Substitutions in a minibinder against EC-YbbO

The target is the NAD(P)-dependent oxidoreductase EC-YbbO, from Gammaproteobacteria.

Target sequence: MPATACMAPLSTISREQMEQQFSSNFFGAHQLTMRLLPAMLPHGEGRIVMTSSVMGLISTPGRGAYAASKYALEAWSDALRMELRHTGIKVSLIEPGPIRTRFTDNVNQTQRDQPVENPGIAARFTRDPDAVVAKVRHAFASDKPRLRYPVTLVTWAVMALKRILPGRMLDKILQS

Starting binder sequence: MIELKPDASREELIDAAVDIMARFLLDGKPPTAVIPDAPGGWVEPDYDPDDDPPNLVVVVRRPN

Computed backbone of the complex, before any changes:
């Protein structure tokens, strides 16, 4: 099944297309984690690091199915982190930069990067690959990893705007 | 392809996990590592190189 289902208005997405979107992106992450967690619990230490997206924090027209799967991953990650709080097992999310929108286009043009999440996006959308590696290493190696690692300045900008703007204004920025 | 021994040190596991995730984030390369069986393996992400990358879960457990 091609991934074009992720890039369509929700009114056109079948149940099967939505199930496919969730299958590898969310159910796989859960299944793998739960298979490995019993081996981690007796030792009391571990790192569970997942790739999420700015689309786990905001949504845009035509990307609702993809965003839904990433929102689910964000919620799942938060719950698991809290359940493991008395252990040395840490849960972190790496949140690569945003999809193309009118807002992200303007911000990236100022920074000379384009905000597209696809294979190789860090090479296209960040000016510092070493910074990406450093954040990933910190997630695995630090004694106190962060809960979330936004990868680009655009991701930070989107998080800040979501906290500040009324939803109607945020919609106008993201709906382009 | 990255293969890890069942007795890999914590640093070896961290280095492998960083390499896997950094290749995914920077180059869009899917993981090709085969993790020796003990509690389970990696779920290889299903992805289309022309689309948004799928979720990648990397788990580091403490070596014995």
């Amino acid at each position: 099944m091609p991934a074009t289902a992720c890039m369509a208005p929700l009114s056109t997405i079948s149940r099967e297309q939505m199930e496919q979107q969730f299958s590898s992106n969310f159910f796989g992450a859960h299944q793998l984690t739960m298979r490995l967690l019993p081996a981690m619990l007796p030792h009391g230490e571990g790192r569970i690091v997942m790739t999420s997206s700015v689309m786990g924090l905001i949504s845009t027209p035509g990307r609702g199915a993809y965003a839904a799967s990433k929102y689910a991953l964000e919620a799942w990650s938060d719950a698991l982190r809290m359940e493991l709080r008395h252990t040395g097992i840490k849960v972190s999310l790496i949140e690569p930069g945003p999809i193309r929108t009118r807002f992200t286009d303007n911000v990236n043009q100022t920074q000379r990067d384009q905000p597209v999440e696809n294979p190789g996006i860090a090479a296209r959308f960040t000016r510092d690959p070493d910074a990406v590696v450093a954040k990933v290493r910190h997630a695995f190696a630090s004694d106190k990893p962060r809960l979330r690692y936004p990868v680009t300045l655009v991701t930070w900008a989107v998080m800040a705007l979501k906290r500040i703007l009324p939803g109607r204004m945020l919609d106008k920025i993201l709906q382009s | 392809m990255i293969e890890l021994k069942p007795d890999a040190s914590r640093e070896e596991l961290i280095d492998a996990a960083v390499d896997i995730m950094a290749r995914f984030l920077l180059d869009g390369k899917p993981p090709t590592a085969v993790i020796p069986d003990a509690p389970g393996g990696w779920v290889e992400p299903d992805y289309d190189p022309d689309d948004d990358p799928p979720n990648l879960v990397v788990v580091v457990r403490r070596p014995n």

All structures here are computed models, and the effects on binding are predicted from them rather than measured.

What does p.Leu25Ile do to the binder's helix, where Leu25 rests against target Thr51, Ile94 and Val132?

Result: The mutant performs on a par with the start in silico and is not kept. Isoleucine retains target Ile94 and Val132 and trades Thr51 for Pro96, suggesting that either hydrophobic shape fits.

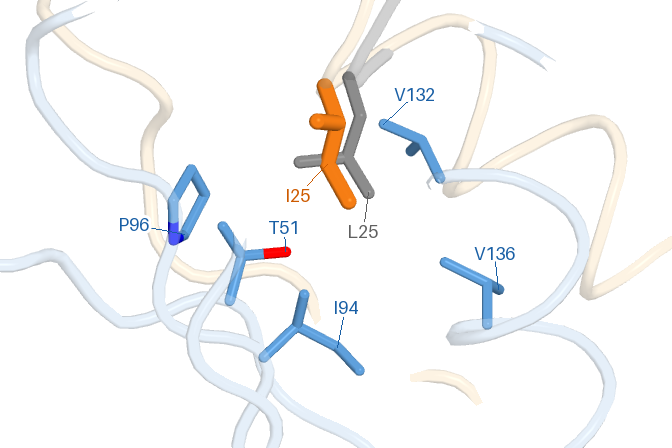
Binder p.Leu25Ile, with the old side chain gray, the new one orange, and target Thr51, Ile94, Pro96 and Val132 blue. Only one of the repeated predictions is pictured each time, with dashes for its possible hydrogen bonds; the text goes by what most predictions agree on, which may be fewer bonds.

What about p.Asp46Val + p.Val60Leu? Asp46, in the binder's first strand, grazes target Ser24, while Val60, in the second, pairs with target Arg47's backbone and touches Phe140.

Result: This mutant outperforms the start in silico and becomes the working design. Val46 meets target Leu32, and Leu60 adds packing against target Arg47. The pose shifts, bringing binder Trp42 onto target Leu36. Greater nonpolar coverage probably helps, though neither substitution is tested alone.

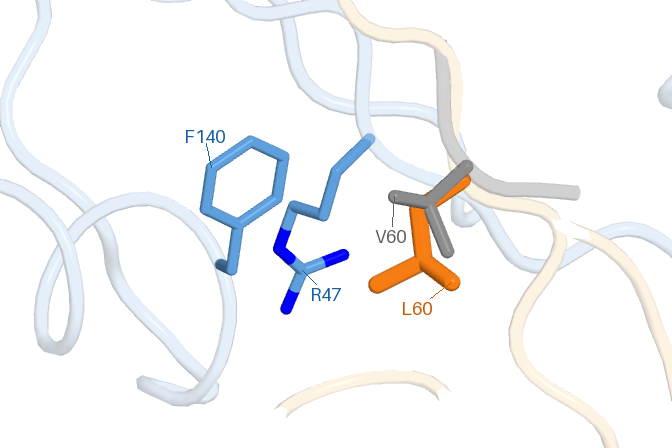
Binder p.Val60Leu beside target Arg47 and Phe140.

How does p.Leu26Ser + p.Arg61Asn fare? Helical Leu26 touches target Pro129 and Val132 and bonds to Gly120's backbone; second-strand Arg61 contacts target Met40 and hydrogen-bonds to His43.

Result: It underperforms the working design in silico. Ser26 makes no lasting contact, while Asn61 keeps its packing but bonds to target Ala39's backbone instead. Serine may be too short to anchor the helix, but either change could be responsible.

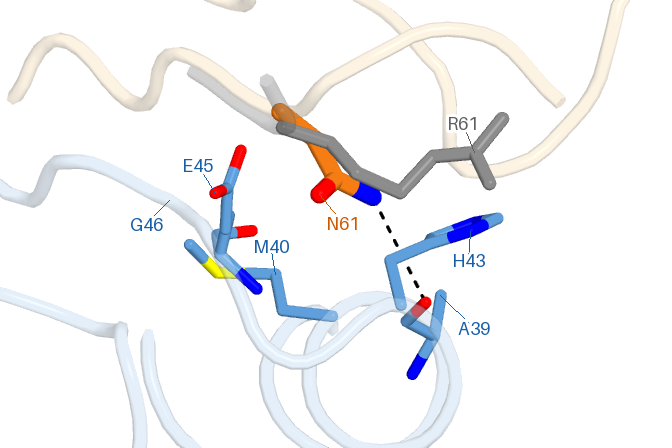
Binder p.Arg61Asn with target Ala39, Met40 and His43.

What follows from p.Val58Phe, at a second-strand valine that pairs with target Val49's backbone and leans on Phe140?

Result: In silico, the mutant underperforms. Phe58 keeps both contacts, but the binder moves and its Leu25 loses backbone bonds to target Ile121 and Ala122. The bulky ring probably displaces the helix.

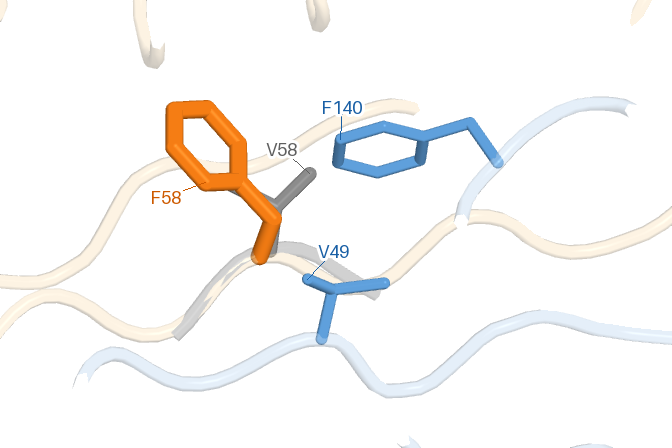
Binder p.Val58Phe with target Val49 and Phe140.

How do the binder's loops respond to p.Lys29His + p.Asp48Leu, where Lys29 brushes target Glu117 and Asp48 hydrogen-bonds to target Ser24?

Result: The mutant underperforms by a wide margin in silico and cannot be placed reliably on the target. Leucine cannot supply aspartate's side-chain hydrogen bond, which is one possible cause.

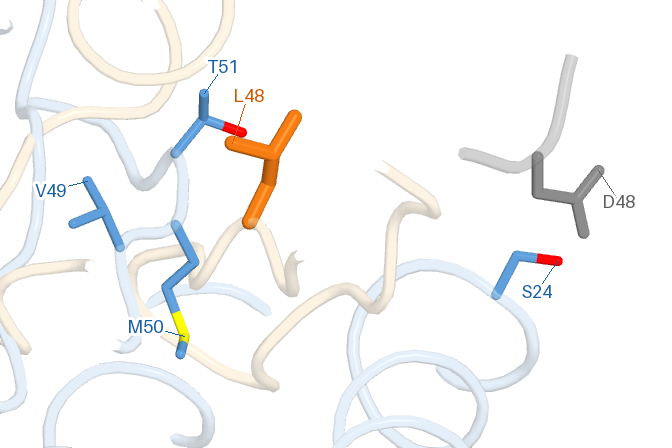
Binder p.Asp48Leu, overlaid on the earlier design's pose, with target Ser24, Val49, Met50 and Thr51.

What happens with p.Met21Arg + p.Pro30Met? Helical Met21 nestles against target Val49, Thr51 and Val136, while binder loop residue Pro30 has no regular partner.

Result: The pair underperforms severely in silico, with no dependable pose. Burying a charge in a largely nonpolar patch is the likelier problem, although losing the proline may contribute.

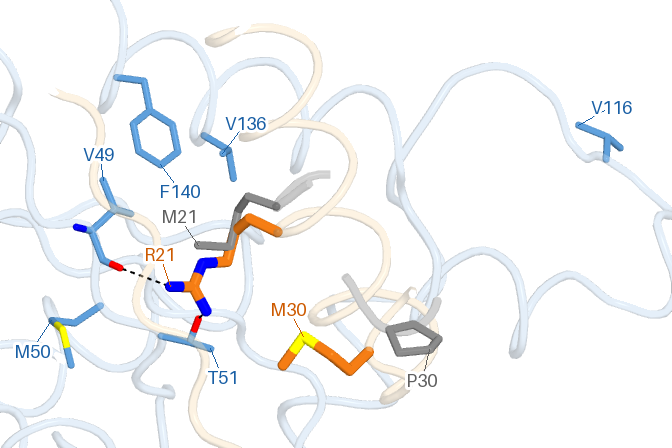
Binder p.Met21Arg + p.Pro30Met with target Val49, Thr51 and Val136.

What is the effect of p.Glu44Gly, at a first-strand glutamate that forms a salt bridge with target Arg35 and touches Leu36?

Result: This substitution underperforms in silico. Glycine holds neither contact, and its flexibility may also loosen the strand.

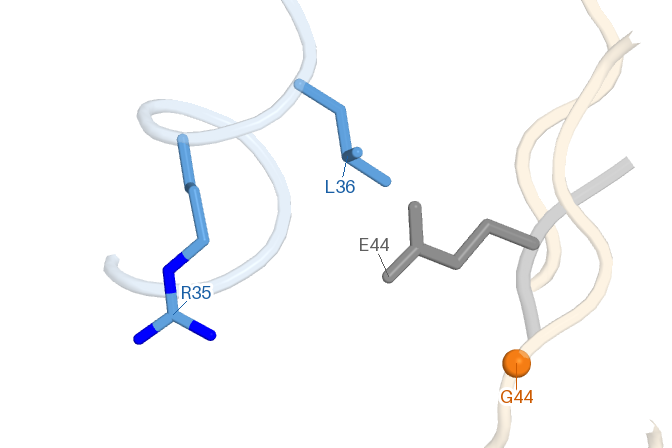
Binder p.Glu44Gly near target Arg35 and Leu36.

How about p.Val57Thr, where the second-strand valine lies against target Ala29 and Met50?

Result: The mutant outperforms the working design in silico and replaces it. Thr57 keeps only target Met50. Elsewhere, binder Arg62 gains a hydrogen bond to target Phe140's backbone, while binder Glu11 and Glu44 lose salt bridges. Threonine preserves a branched shape suited to strands, but its own contacts do not explain the gain.

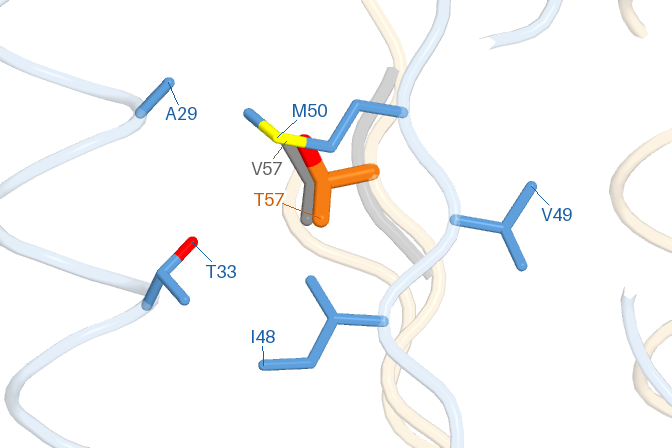
Binder p.Val57Thr with target Ala29, Thr33 and Met50.

What does p.Thr32Glu change, at a loop position with no persistent target contact?

Result: It roughly matches the working design in silico and is set aside. Glu32 also stays clear of the target, presumably leaving its charge in solvent.

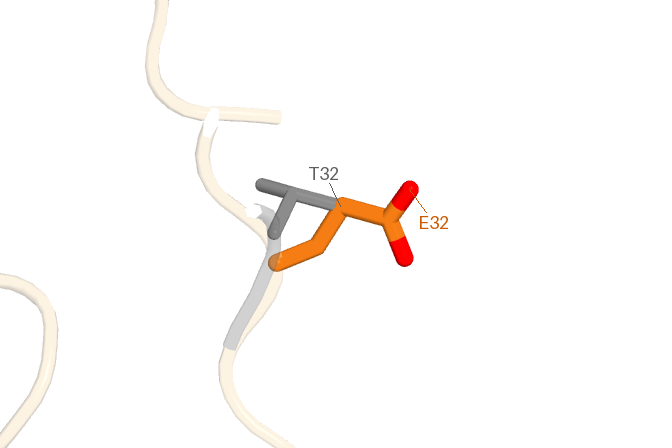
Binder p.Thr32Glu, with no target residue near enough to draw.

What comes of p.Pro30Leu + p.Trp42His? Loop residue Pro30 sits off the interface, and first-strand Trp42 covers target Leu36, Ala39 and Met40.

Result: Together they underperform in silico. Neither new residue holds on to the target. Histidine seems too small and polar for this patch, though this mutant cannot separate the two effects.

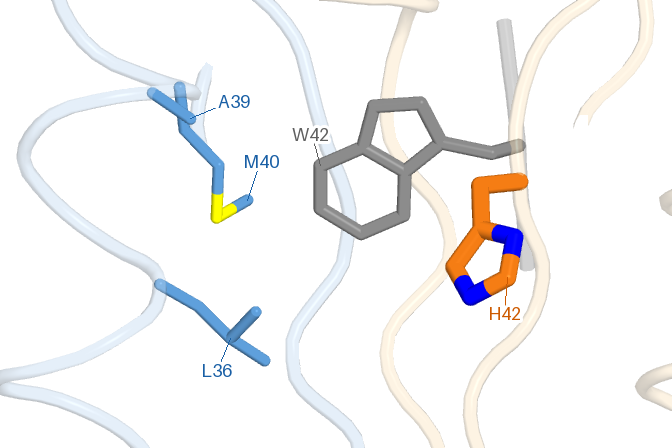
Binder p.Trp42His with target Leu36, Ala39 and Met40.

How does p.Leu26Asn + p.Glu44Lys compare? Leu26 contacts target Gly120, Pro129 and Val132, and Glu44 now touches only target Leu36.

Result: It outperforms in silico, and both substitutions enter the working design. Asn26 keeps leucine's contacts and adds a hydrogen bond to target Pro129's backbone, while Lys44 still rests on target Leu36. The amide may reach a partner that serine could not, but the charge reversal could also contribute.

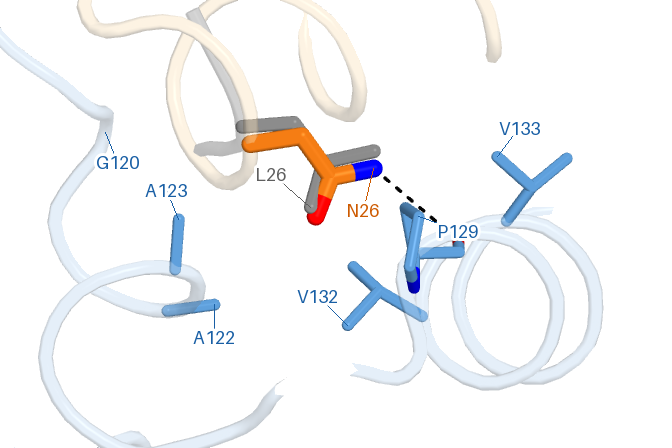
Binder p.Leu26Asn with target Gly120, Pro129 and Val132.

What about p.Lys29Pro + p.Leu56Val, where loop residue Lys29 now lacks a stable contact and second-strand Leu56 bonds through its backbone to target Thr51?

Result: The mutant greatly underperforms in silico. Val56 retains those bonds and Pro29 finds no partner, while binder Asn26 slips off target Val132. These contacts hardly explain so large a drop; proline might strain the loop.

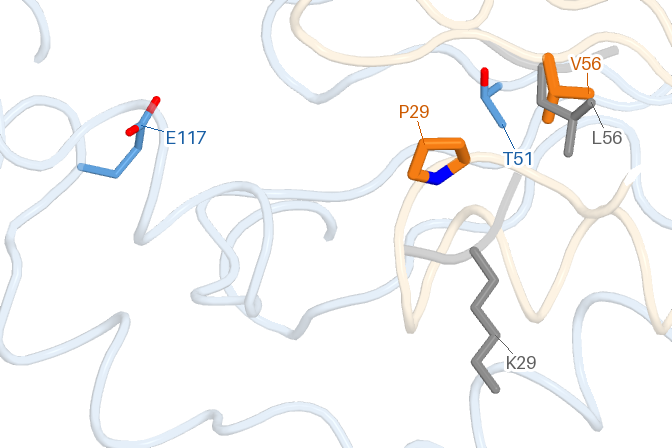
Binder p.Lys29Pro + p.Leu56Val with target Thr51 and Glu117.

What does p.Trp42His do alone, with the tryptophan now lying on target Leu36 and Met40?

Result: In silico it underperforms heavily. His42 loses both contacts, and binder Arg62 loses its backbone bond to target Glu45 and its salt bridge to Asp143. This supports a need for a broad hydrophobic side chain at position 42.

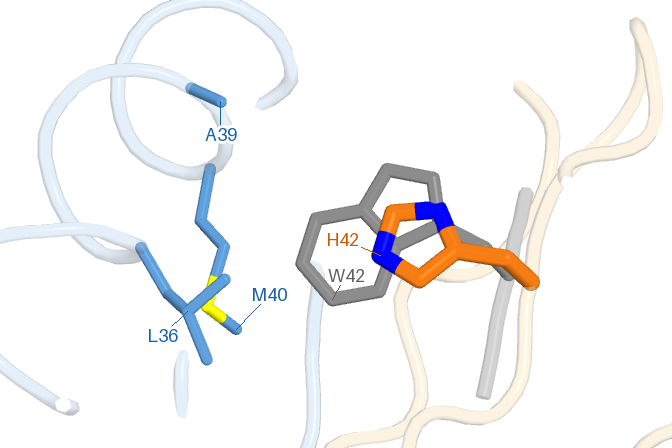
Binder p.Trp42His beside target Leu36, Ala39 and Met40.

And p.Asn26Leu + p.Trp42His? This pairs the same change over target Leu36 and Met40 with one at Asn26, which bonds to the backbones of target Gly120 and Pro129.

Result: The combination underperforms the working design in silico. Leu26 touches target Pro129 and Val132 without either hydrogen bond, and His42 only skims target Ala39 and Met40. The contacts do not clearly show why the drop is smaller than with p.Trp42His alone.

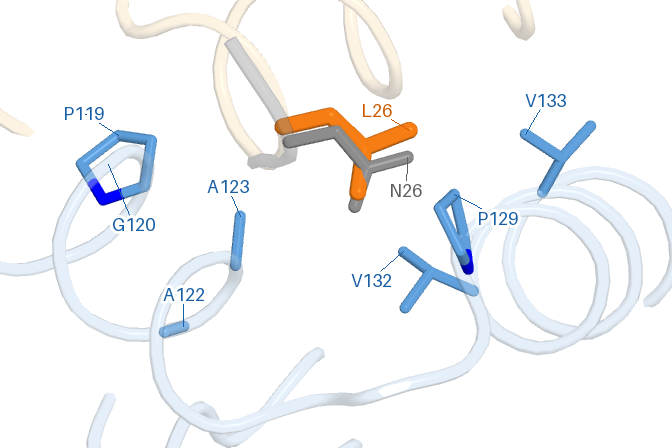
Binder p.Asn26Leu with target Gly120, Pro129 and Val132.

How does p.Pro54Trp fare, at a loop proline just before the second strand that makes no consistent target contact?

Result: It underperforms sharply in silico, and no trustworthy pose emerges. Proline may shape the entry into the strand, or tryptophan may simply not fit.

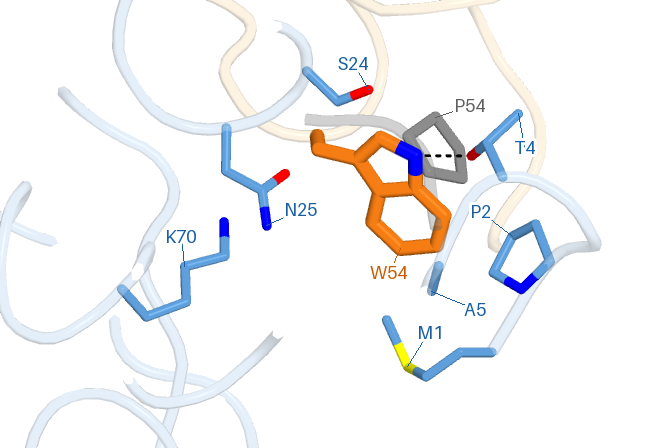
Binder p.Pro54Trp with target Ser24, Asn25 and Lys70.

What happens with p.Gly41Ala, at a loop glycine that precedes the first strand and has no settled target partner?

Result: This mutant falls far short, underperforming the working design in silico. Ala41 gains no contact, and binder Arg62 loses its links to target Phe140, Ala141 and Asp143. The loop may need a backbone conformation that glycine adopts more easily.

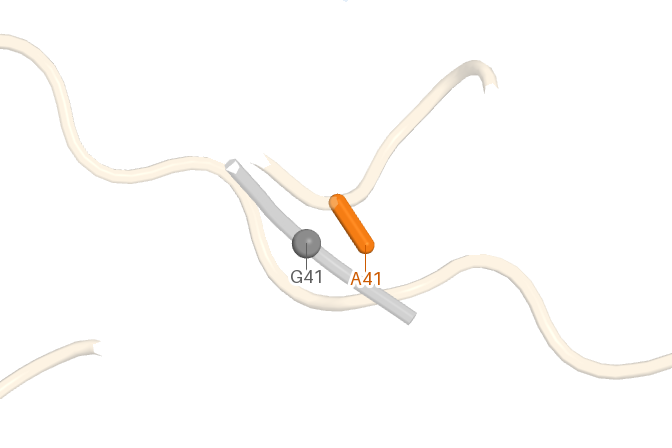
Binder p.Gly41Ala, with no target residue close enough to show.

What does p.Phe24Val + p.Asn26Leu do to the helix, where Phe24 lies on target Thr51 and Asn26 bonds to target Gly120 and Pro129?

Result: The pair strongly underperforms in silico. Val24 no longer reaches the target, and Leu26 packs against target Pro129 and Val132 without the hydrogen bonds. Both losses plausibly matter, but their shares are unknown.

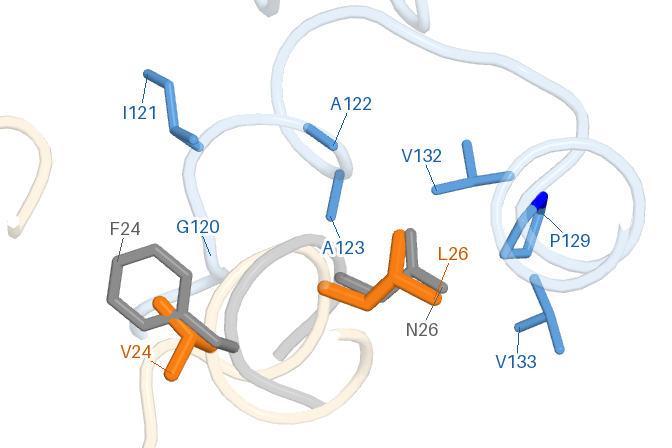
Binder p.Phe24Val + p.Asn26Leu with target Gly120, Pro129 and Val132.

Which design is best overall? It carries p.Leu26Asn + p.Glu44Lys + p.Asp46Val + p.Val57Thr + p.Val60Leu, far outperforms the start in silico, and has a confidently predicted interface.

Final binder sequence: MIELKPDASREELIDAAVDIMARFLNDGKPPTAVIPDAPGGWVKPVYDPDDDPPNLTVVLRRPN

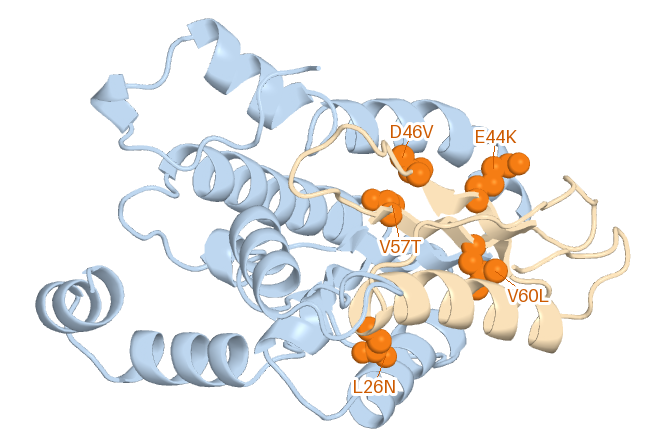
The whole final complex, with the target pale blue, the binder pale orange and the side chains that differ from the start as orange spheres.

What does this target want from a binder? The predictions favor a strand whose residues 56, 58 and 60 pair with the backbones of target Thr51, Val49 and Arg47, with threonine at 57, compact valine at 58 and leucine at 60. Beyond these, binder Arg62 forms salt bridges with target Glu45 and Asp143.

On the helix, they favor hydrophobic side chains at 18, 21, 24 and 25, covering the target surface around Thr51, Ile94 and Val136, and an asparagine at 26 that both packs and hydrogen-bonds. On the first strand, they favor a large ring at 42, a long side chain at 44 and valine at 46, over target Met40, Leu36 and Leu32. The choices at 26 and 44, like those at 46 and 60, arrived as a pair.

The predictions disfavor bulk at binder position 58, histidine at 42, glycine at 44, and the tested replacements of Gly41 and Pro54, even though those two make no stable target contact. Paired substitutions also caution against a charge at 21, a smaller side chain at 24, proline at 29 and the loss of Asp48.